# A nanobody against bacterial phosphoribosylglycinamide formyltransferase

Target, phosphoribosylglycinamide formyltransferase: MEGSHKTISSAAGLALLHQVRDVCRELPESVEKVDGFGHTTFRVGDKPFVFMGEQADGVSISVKADKETQAFLLEKGPYTRTPYIGQHGWVSVSPPEGVPWEELRELIVEGYGRTAPKRLLKKLLDGGKLSSEGQG

Starting nanobody, numbered sequentially rather than by an antibody scheme: QVQLVESGGGLVQPGGSLRLSCAASGRALKALIFNWVRQPPGKGLEWVSGIFKYVGVTTYADSVEGRFTIIRDNDKKMVYLQMTSLKTEDTAVYYCARTGRDVGIIDYEGQGTQVTVSS

Co-folded model of the target and the binder:
Amino acid sequence: MEGSHKTISSAAGLALLHQVRDVCRELPESVEKVDGFGHTTFRVGDKPFVFMGEQADGVSISVKADKETQAFLLEKGPYTRTPYIGQHGWVSVSPPEGVPWEELRELIVEGYGRTAPKRLLKKLLDGGKLSSEGQG
Amino acid sequence: QVQLVESGGGLVQPGGSLRLSCAASGRALKALIFNWVRQPPGKGLEWVSGIFKYVGVTTYADSVEGRFTIIRDNDKKMVYLQMTSLKTEDTAVYYCARTGRDVGIIDYEGQGTQVTVSS
Repeated sequence: MEGSHKTISSAAGLALLHQVRDVCRELPESVEKVDGFGHTTFRVGDKPFVFMGEQADGVSISVKADKETQAFLLEKGPYTRTPYIGQHGWVSVSPPEGVPWEELRELIVEGYGRTAPKRLLKKLLDGGKLSSEGQG
Repeated sequence: QVQLVESGGGLVQPGGSLRLSCAASGRALKALIFNWVRQPPGKGLEWVSGIFKYVGVTTYADSVEGRFTIIRDNDKKMVYLQMTSLKTEDTAVYYCARTGRDVGIIDYEGQGTQVTVSS
């Protein structure tokens, strides 16, 4: 058992990673990139909006928010401030099993919204299908 | 069961202001993005503005940027569209819409609220 970050390899970690990949595939110009410490990152304009990592005690996910959202999530739980970058509104959860996937999905897309240039946000929203009963 | 209900429309002169309201309930309260869309007379729907649930990032169509402000009040379960400097081309039925299930789909449920800009 080691206290360092490792490539995501557990069944639970890979399942979460697949869900994160599915969401980010819908986000214009998002790019998955593994950093030098083994963190899986998702980036737009070469700026990260999601980090994932795995250590001996499980998978973690960190998402970019702002100070107001961070305060709300810290109050609600089970999120904590992300080490070193929490002053920029980042929150983390480890393990994420206590958080509904839809909540994490929303935070990921909002992190993209916080990070992406305005052109891409307009592309995402303007390119969406308009529907009165679901999908069109 | 309608979970997004629009109100606040009316007849206004060019240059005037209106504030549209959208009351959200049920599953719509969990929506990732609230949007305003509009349907001008005899035309298709067009996207006007969007606001994210938590981070409060706002986006606007070029035709309304600088004149319209979208506001989300999660505590009151309300989304607003503050419109100023209204023009005749802003005449439309305005709908509150959500994005939450699939990122690329914007759903509306209500009857909308009519805004008419006319002298």

None of these binders has been made or tested; all structures and binding effects are computed.

## CDR1 and CDR3 beside the target's helices

Binder Ile33, in CDR1, rests against target Leu125. True or false: with isoleucine 33 to leucine, the design binds less well than the starting baseline.

Prediction: True, it binds less well, and the baseline stays. No reliable binding pose emerges, so contacts cannot explain the loss. The two side chains are equal in size, which suggests that shape matters.

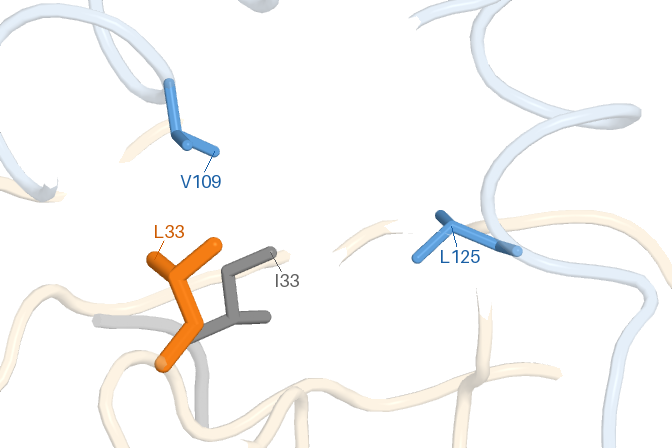
Isoleucine 33 to leucine, with the old side chain gray, the new one orange, and target Val109 and Leu125 blue. Only one of the repeated predictions is pictured each time, with dashes for its possible hydrogen bonds; a bond that most other predictions lack is treated as absent in the text.

Binder Val103, in CDR3, touches target Leu124. Does changing valine 103 to leucine make binding tighter or looser?

Prediction: Tighter, and this design becomes the baseline. Leu103 lies against target Glu26 and Val109 and makes a backbone hydrogen bond to Glu26. Its longer nonpolar side chain probably fills this patch better. Contacts also shift elsewhere: binder Trp47 meets target Lys122, while binder Lys53 loses its salt bridge to target Glu106.

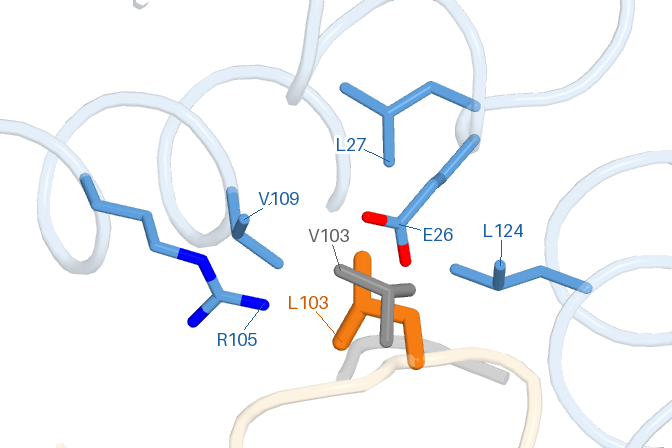
Valine 103 to leucine, near target Glu26, Val109 and Leu124.

Binder Leu103 touches target Glu26 and Val109, while binder Tyr108 lies along target Ser131 and Ser132. Is leucine 103 to asparagine, together with tyrosine 108 to threonine, an upgrade or a downgrade?

Prediction: A large downgrade, with no dependable pose. Losing nonpolar surface at both positions is a plausible cause, but their effects cannot be separated.

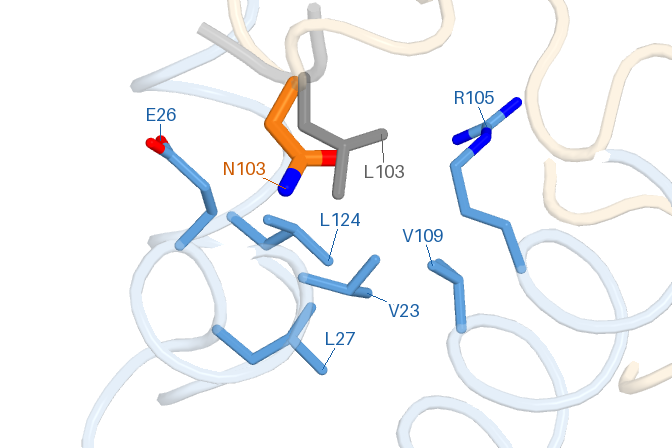
Leucine 103 to asparagine, near target Glu26, Leu27 and Val109.

Judge leucine 103 to threonine alone, at the same site beside target Glu26 and Val109: does binding drop?

Prediction: Yes, it drops sharply, and the binder again cannot be placed with confidence. Threonine resembles valine in shape but carries a hydroxyl, so the site seems to prefer a wholly nonpolar side chain. Leu103 stays.

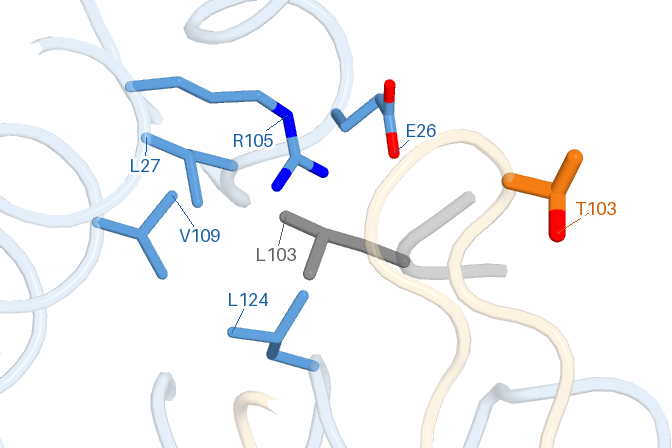
Leucine 103 to threonine, overlaid on the baseline's pose near target Glu26, Leu27 and Val109.

## CDR2 at target Glu110, and the other binding loops

Binder Tyr54, in CDR2, touches target Glu110. Binder Arg101 forms a salt bridge with target Glu102 and a backbone hydrogen bond to target Arg105. True or false: with tyrosine 54 to leucine and arginine 101 to aspartate, binding falls below the baseline's.

Prediction: False; it binds far better, and both substitutions enter the baseline. Leu54 touches target Glu106 as well as Glu110, and Asp101 gives up the salt bridge but keeps the backbone bond. Binder Lys53 regains its bridge to target Glu106, and binder Gly100 bonds to target Arg105. Leucine may fit the helix better, and aspartate may relieve repulsion near Arg105, but neither can take the credit alone.

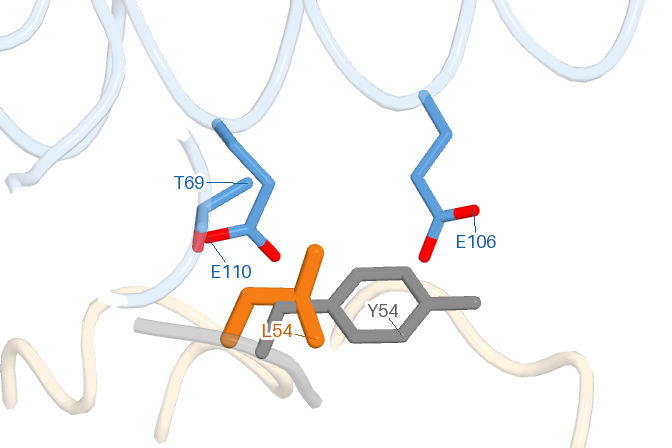
Tyrosine 54 to leucine, near target Thr69, Glu106 and Glu110.

Binder Leu32 contacts target Glu106 and Val109, and binder Val55 contacts target Glu110 and Arg114. With leucine 32 to valine and valine 55 to leucine, is binding tighter or looser?

Prediction: Much looser. Val32 no longer reaches Glu106, while Leu55 adds contacts with target Ala65 and Asp66. The cause could be lost packing at 32, crowding at 55, or both.

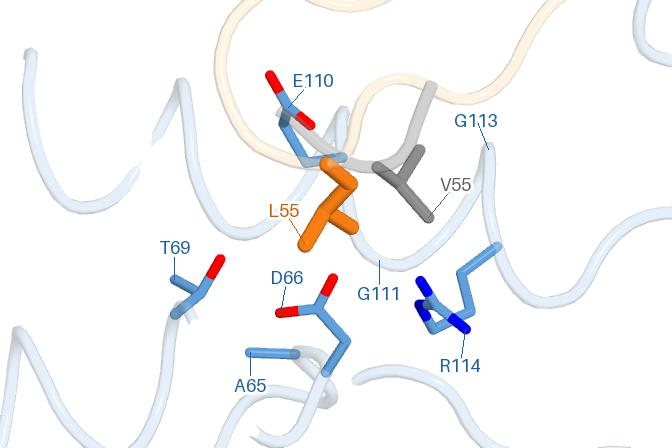
Valine 55 to leucine, near target Ala65, Asp66, Glu110 and Arg114.

Binder Ile106, in CDR3, sits against target Leu125 and Leu130 and pairs its backbone with target Lys129 and Ser131. Is isoleucine 106 to tryptophan an upgrade or a downgrade?

Prediction: A large downgrade. Trp106 keeps the pairing and hydrogen bonds to the Leu125 backbone, but packs against target Asp126 and Gly128 instead of the leucines. Binder Tyr108 also loses its backbone bond to Ser131, suggesting that the bulky ring disturbs the paired strands.

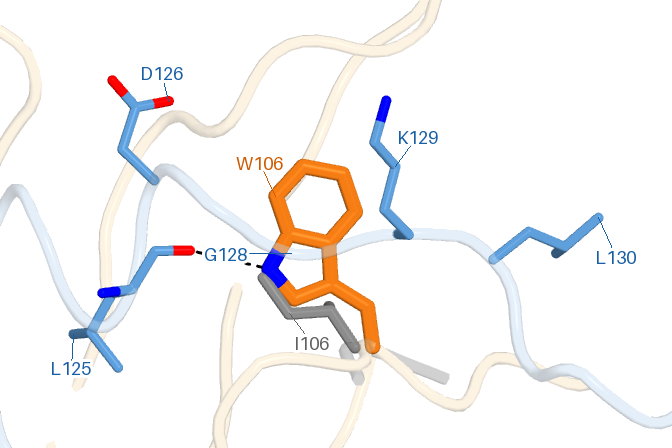
Isoleucine 106 to tryptophan, near target Leu125, Asp126, Gly128 and Leu130.

Binder Val55 touches target Glu110 and Arg114, with a backbone hydrogen bond to Glu110. Judge valine 55 to serine: does binding drop?

Prediction: No, it climbs, and Ser55 joins the baseline. It keeps the backbone bond and the Arg114 contact and adds a side-chain hydrogen bond to Glu110. A small hydroxyl probably suits this charged surface better than a hydrocarbon does.

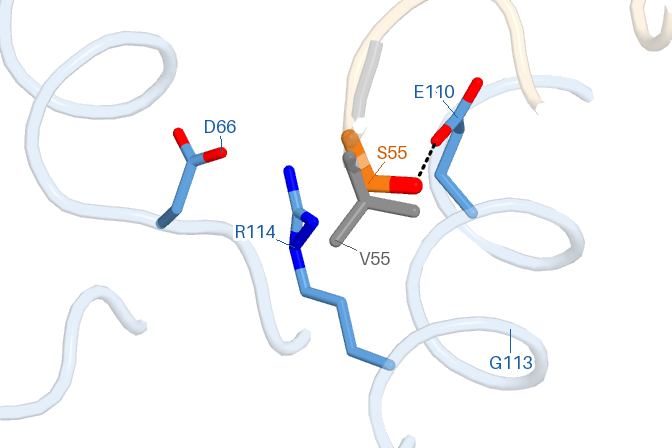
Valine 55 to serine, near target Glu110 and Arg114.

Binder Leu32 leans on target Glu106 and Val109, while binder Asp102 sits near target Glu26, another negative charge. True or false: with leucine 32 to tyrosine and aspartate 102 to tyrosine, the design binds less well than the baseline.

Prediction: True, far less well. Tyr32 keeps both contacts and adds a hydrogen bond to target Arg105, while Tyr102 only grazes the target. These contacts do not explain the loss, especially with the like-charge pair gone.

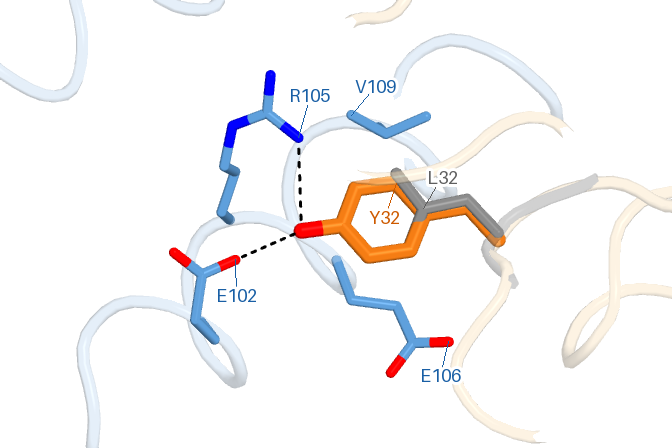
Leucine 32 to tyrosine, near target Arg105, Glu106 and Val109.

In the current baseline, binder Ile106 touches target Gly128 and Leu130, and binder Asp107 just brushes target Ser131. Do isoleucine 106 to phenylalanine and aspartate 107 to glutamate together tighten or loosen binding?

Prediction: They loosen it. Phe106 keeps its neighbors and backbone pairing and adds target Leu125, but Glu107 comes close to target Glu133. Charge repulsion or the ring's bulk may outweigh the extra packing.

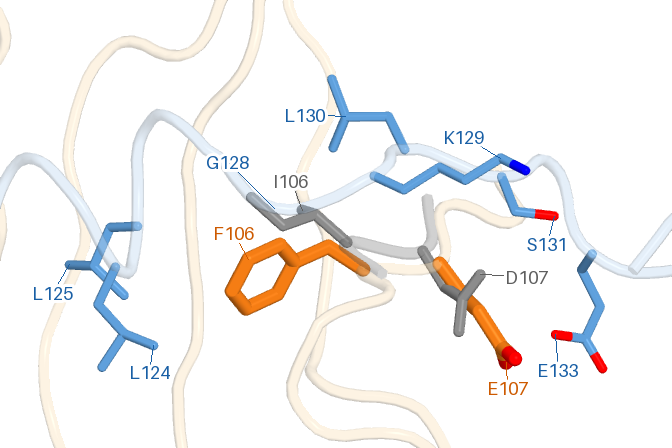
Isoleucine 106 to phenylalanine and aspartate 107 to glutamate, near target Leu125, Leu130 and Glu133.

Binder Leu54 lies against target Glu106 and Glu110, and the backbone of binder Asp101 bonds to target Arg105. Is leucine 54 to arginine, with aspartate 101 to proline, an upgrade or a downgrade?

Prediction: A downgrade. Arg54 loses the Glu106 contact and forms no salt bridge despite its acidic surroundings. Pro101 keeps its bond to Arg105, but binder Gly100 loses its own, perhaps because proline constrains the loop. Either substitution could be responsible.

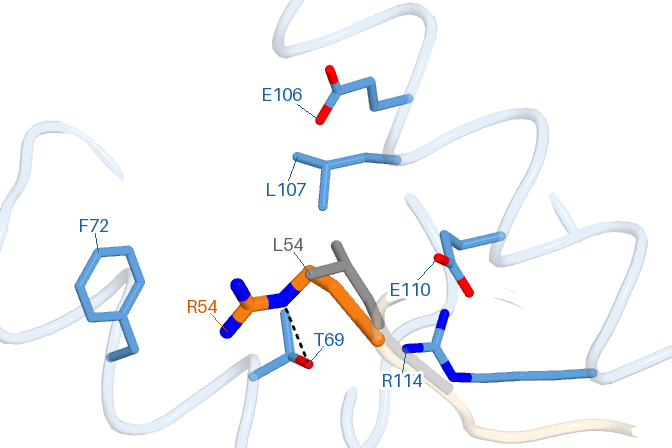
Leucine 54 to arginine, near target Glu106 and Glu110.

## CDR3 along the target's strand and nearby surface

Binder Ile105 makes only glancing contact with target Lys129 and Ser131. Judge isoleucine 105 to glutamate: does binding drop?

Prediction: Yes, it drops. Glu105 hardly reaches Lys129 and forms no salt bridge with it. The contacts say little here, though isoleucine's preference for strands may help hold this segment in shape.

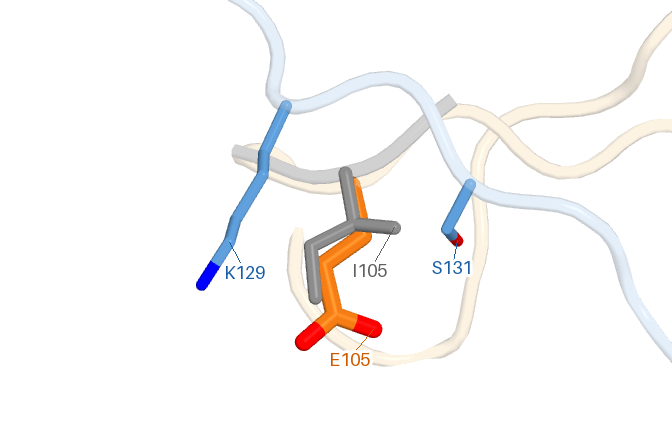
Isoleucine 105 to glutamate, near target Lys129 and Ser131.

Binder Asp107 scarcely meets target Ser131. True or false: with aspartate 107 to arginine, the design no longer binds as well as the baseline.

Prediction: False; it binds about as well, and the baseline keeps Asp107. Arg107 forms a salt bridge with target Glu133, but pairing with a loop residue may barely repay the cost of shedding water and immobilizing two side chains.

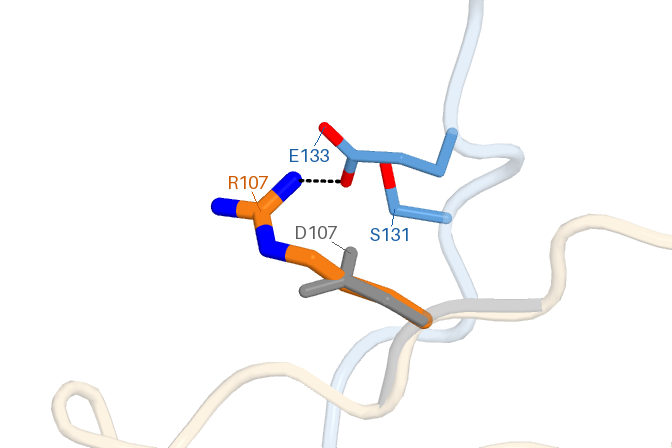
Aspartate 107 to arginine, near target Ser131 and Glu133.

Binder Tyr108 covers target Ser131 and Ser132 and pairs its backbone with target Ser131 and Glu133. Does tyrosine 108 to asparagine give tighter or looser binding?

Prediction: Looser. Asn108 hydrogen bonds to Ser132, and binder Asp107 to Ser131, but the packing and backbone pairing at 108 disappear. The ring probably helps seat this end of the strand.

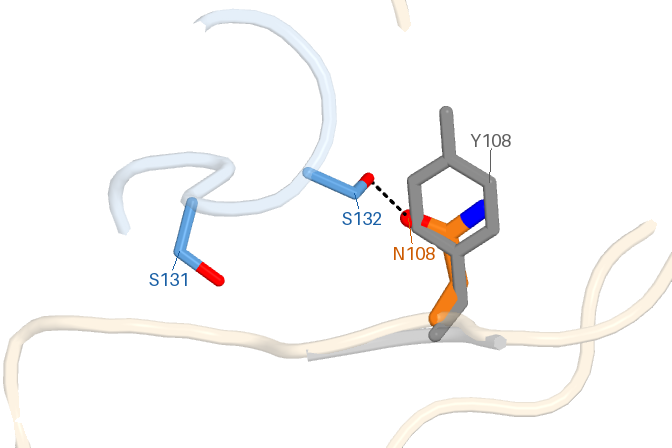
Tyrosine 108 to asparagine, near target Ser131 and Ser132.

Binder Ile106 rests on target Gly128 and Leu130, while binder Asp107 skims target Ser131. Is isoleucine 106 to serine, with aspartate 107 to serine, an upgrade or a downgrade?

Prediction: A downgrade. Ser106 retains the backbone pairing but loses the side-chain packing, and Ser107 hydrogen bonds to target Glu133. Lost nonpolar contact at 106 is the likelier cause, though this design does not isolate it.

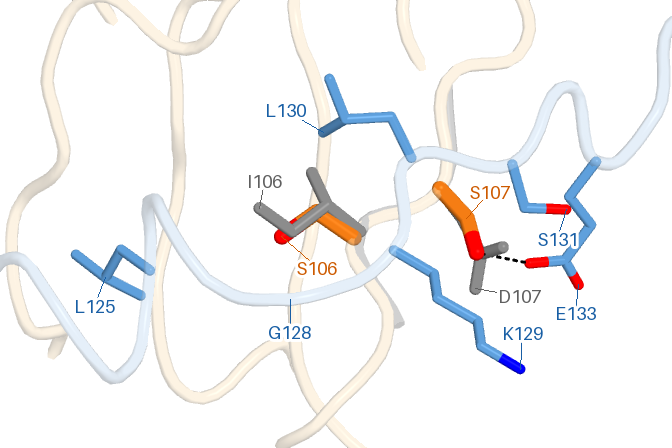
Isoleucine 106 to serine and aspartate 107 to serine, near target Gly128, Leu130 and Glu133.

Binder Leu103 now nestles against target Glu26, Leu27 and Val109, and binder Asp107 still grazes target Ser131. Judge leucine 103 to valine with aspartate 107 to lysine: does binding drop?

Prediction: Yes, it drops. Val103 trades Leu27 for target Leu124, and Lys107 touches target Glu133 without a salt bridge. Since leucine alone outperforms valine at 103, and arginine at 107 changes little, the shorter side chain at 103 is the probable cause.

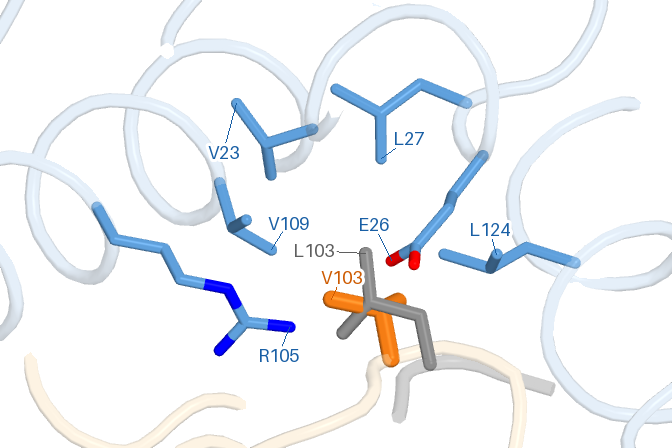
Leucine 103 to valine, near target Glu26, Leu27, Val109 and Leu124.

## The whole interface

The best design carries tyrosine 54 to leucine, valine 55 to serine, arginine 101 to aspartate and valine 103 to leucine. It is predicted to bind far better than the start, with a confidently modelled interface.

Its sequence: QVQLVESGGGLVQPGGSLRLSCAASGRALKALIFNWVRQPPGKGLEWVSGIFKLSGVTTYADSVEGRFTIIRDNDKKMVYLQMTSLKTEDTAVYYCARTGDDLGIIDYEGQGTQVTVSS

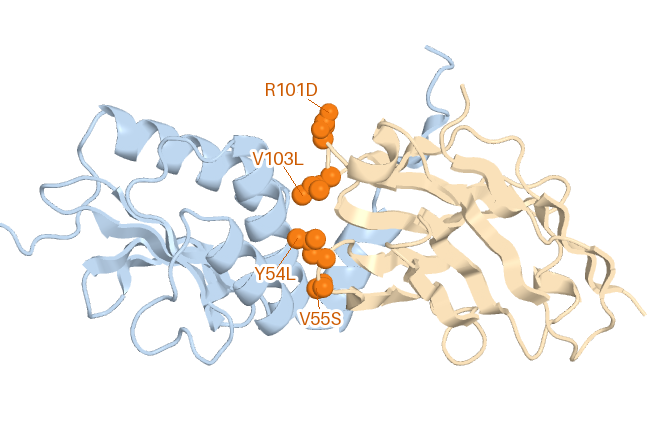
The final complex, with the target pale blue, the binder pale orange, and side chains that differ from the start as orange spheres.

On the target helix spanning Arg105 to Arg114, the predictions favor moderately sized nonpolar side chains beside well-placed polar groups. Binder Leu32, Phe52 and Leu54 supply the packing, and a small hydrogen-bond donor at 55 engages target Glu110. Binder Lys53 pairs with target Glu106, and the backbones of binder Gly100 and Asp101 hold target Arg105. The gain from Leu54 and Asp101 is seen only as a pair.

In CDR3, the predictions favor leucine at 103, with isoleucines at 105 and 106 and tyrosine at 108 along the target's strand. Binder Ile33 and Trp47 cover target Leu125, while binder Asp62 and Glu65, never varied here, pair with target Lys122 and Lys118.

They disfavor shorter or polar side chains at 103, tryptophan at 106, glutamate at 105, loss of the ring at 108, and even leucine at 33. An added hydrogen bond or salt bridge does not by itself improve predicted binding, least of all when it costs packing or backbone pairing.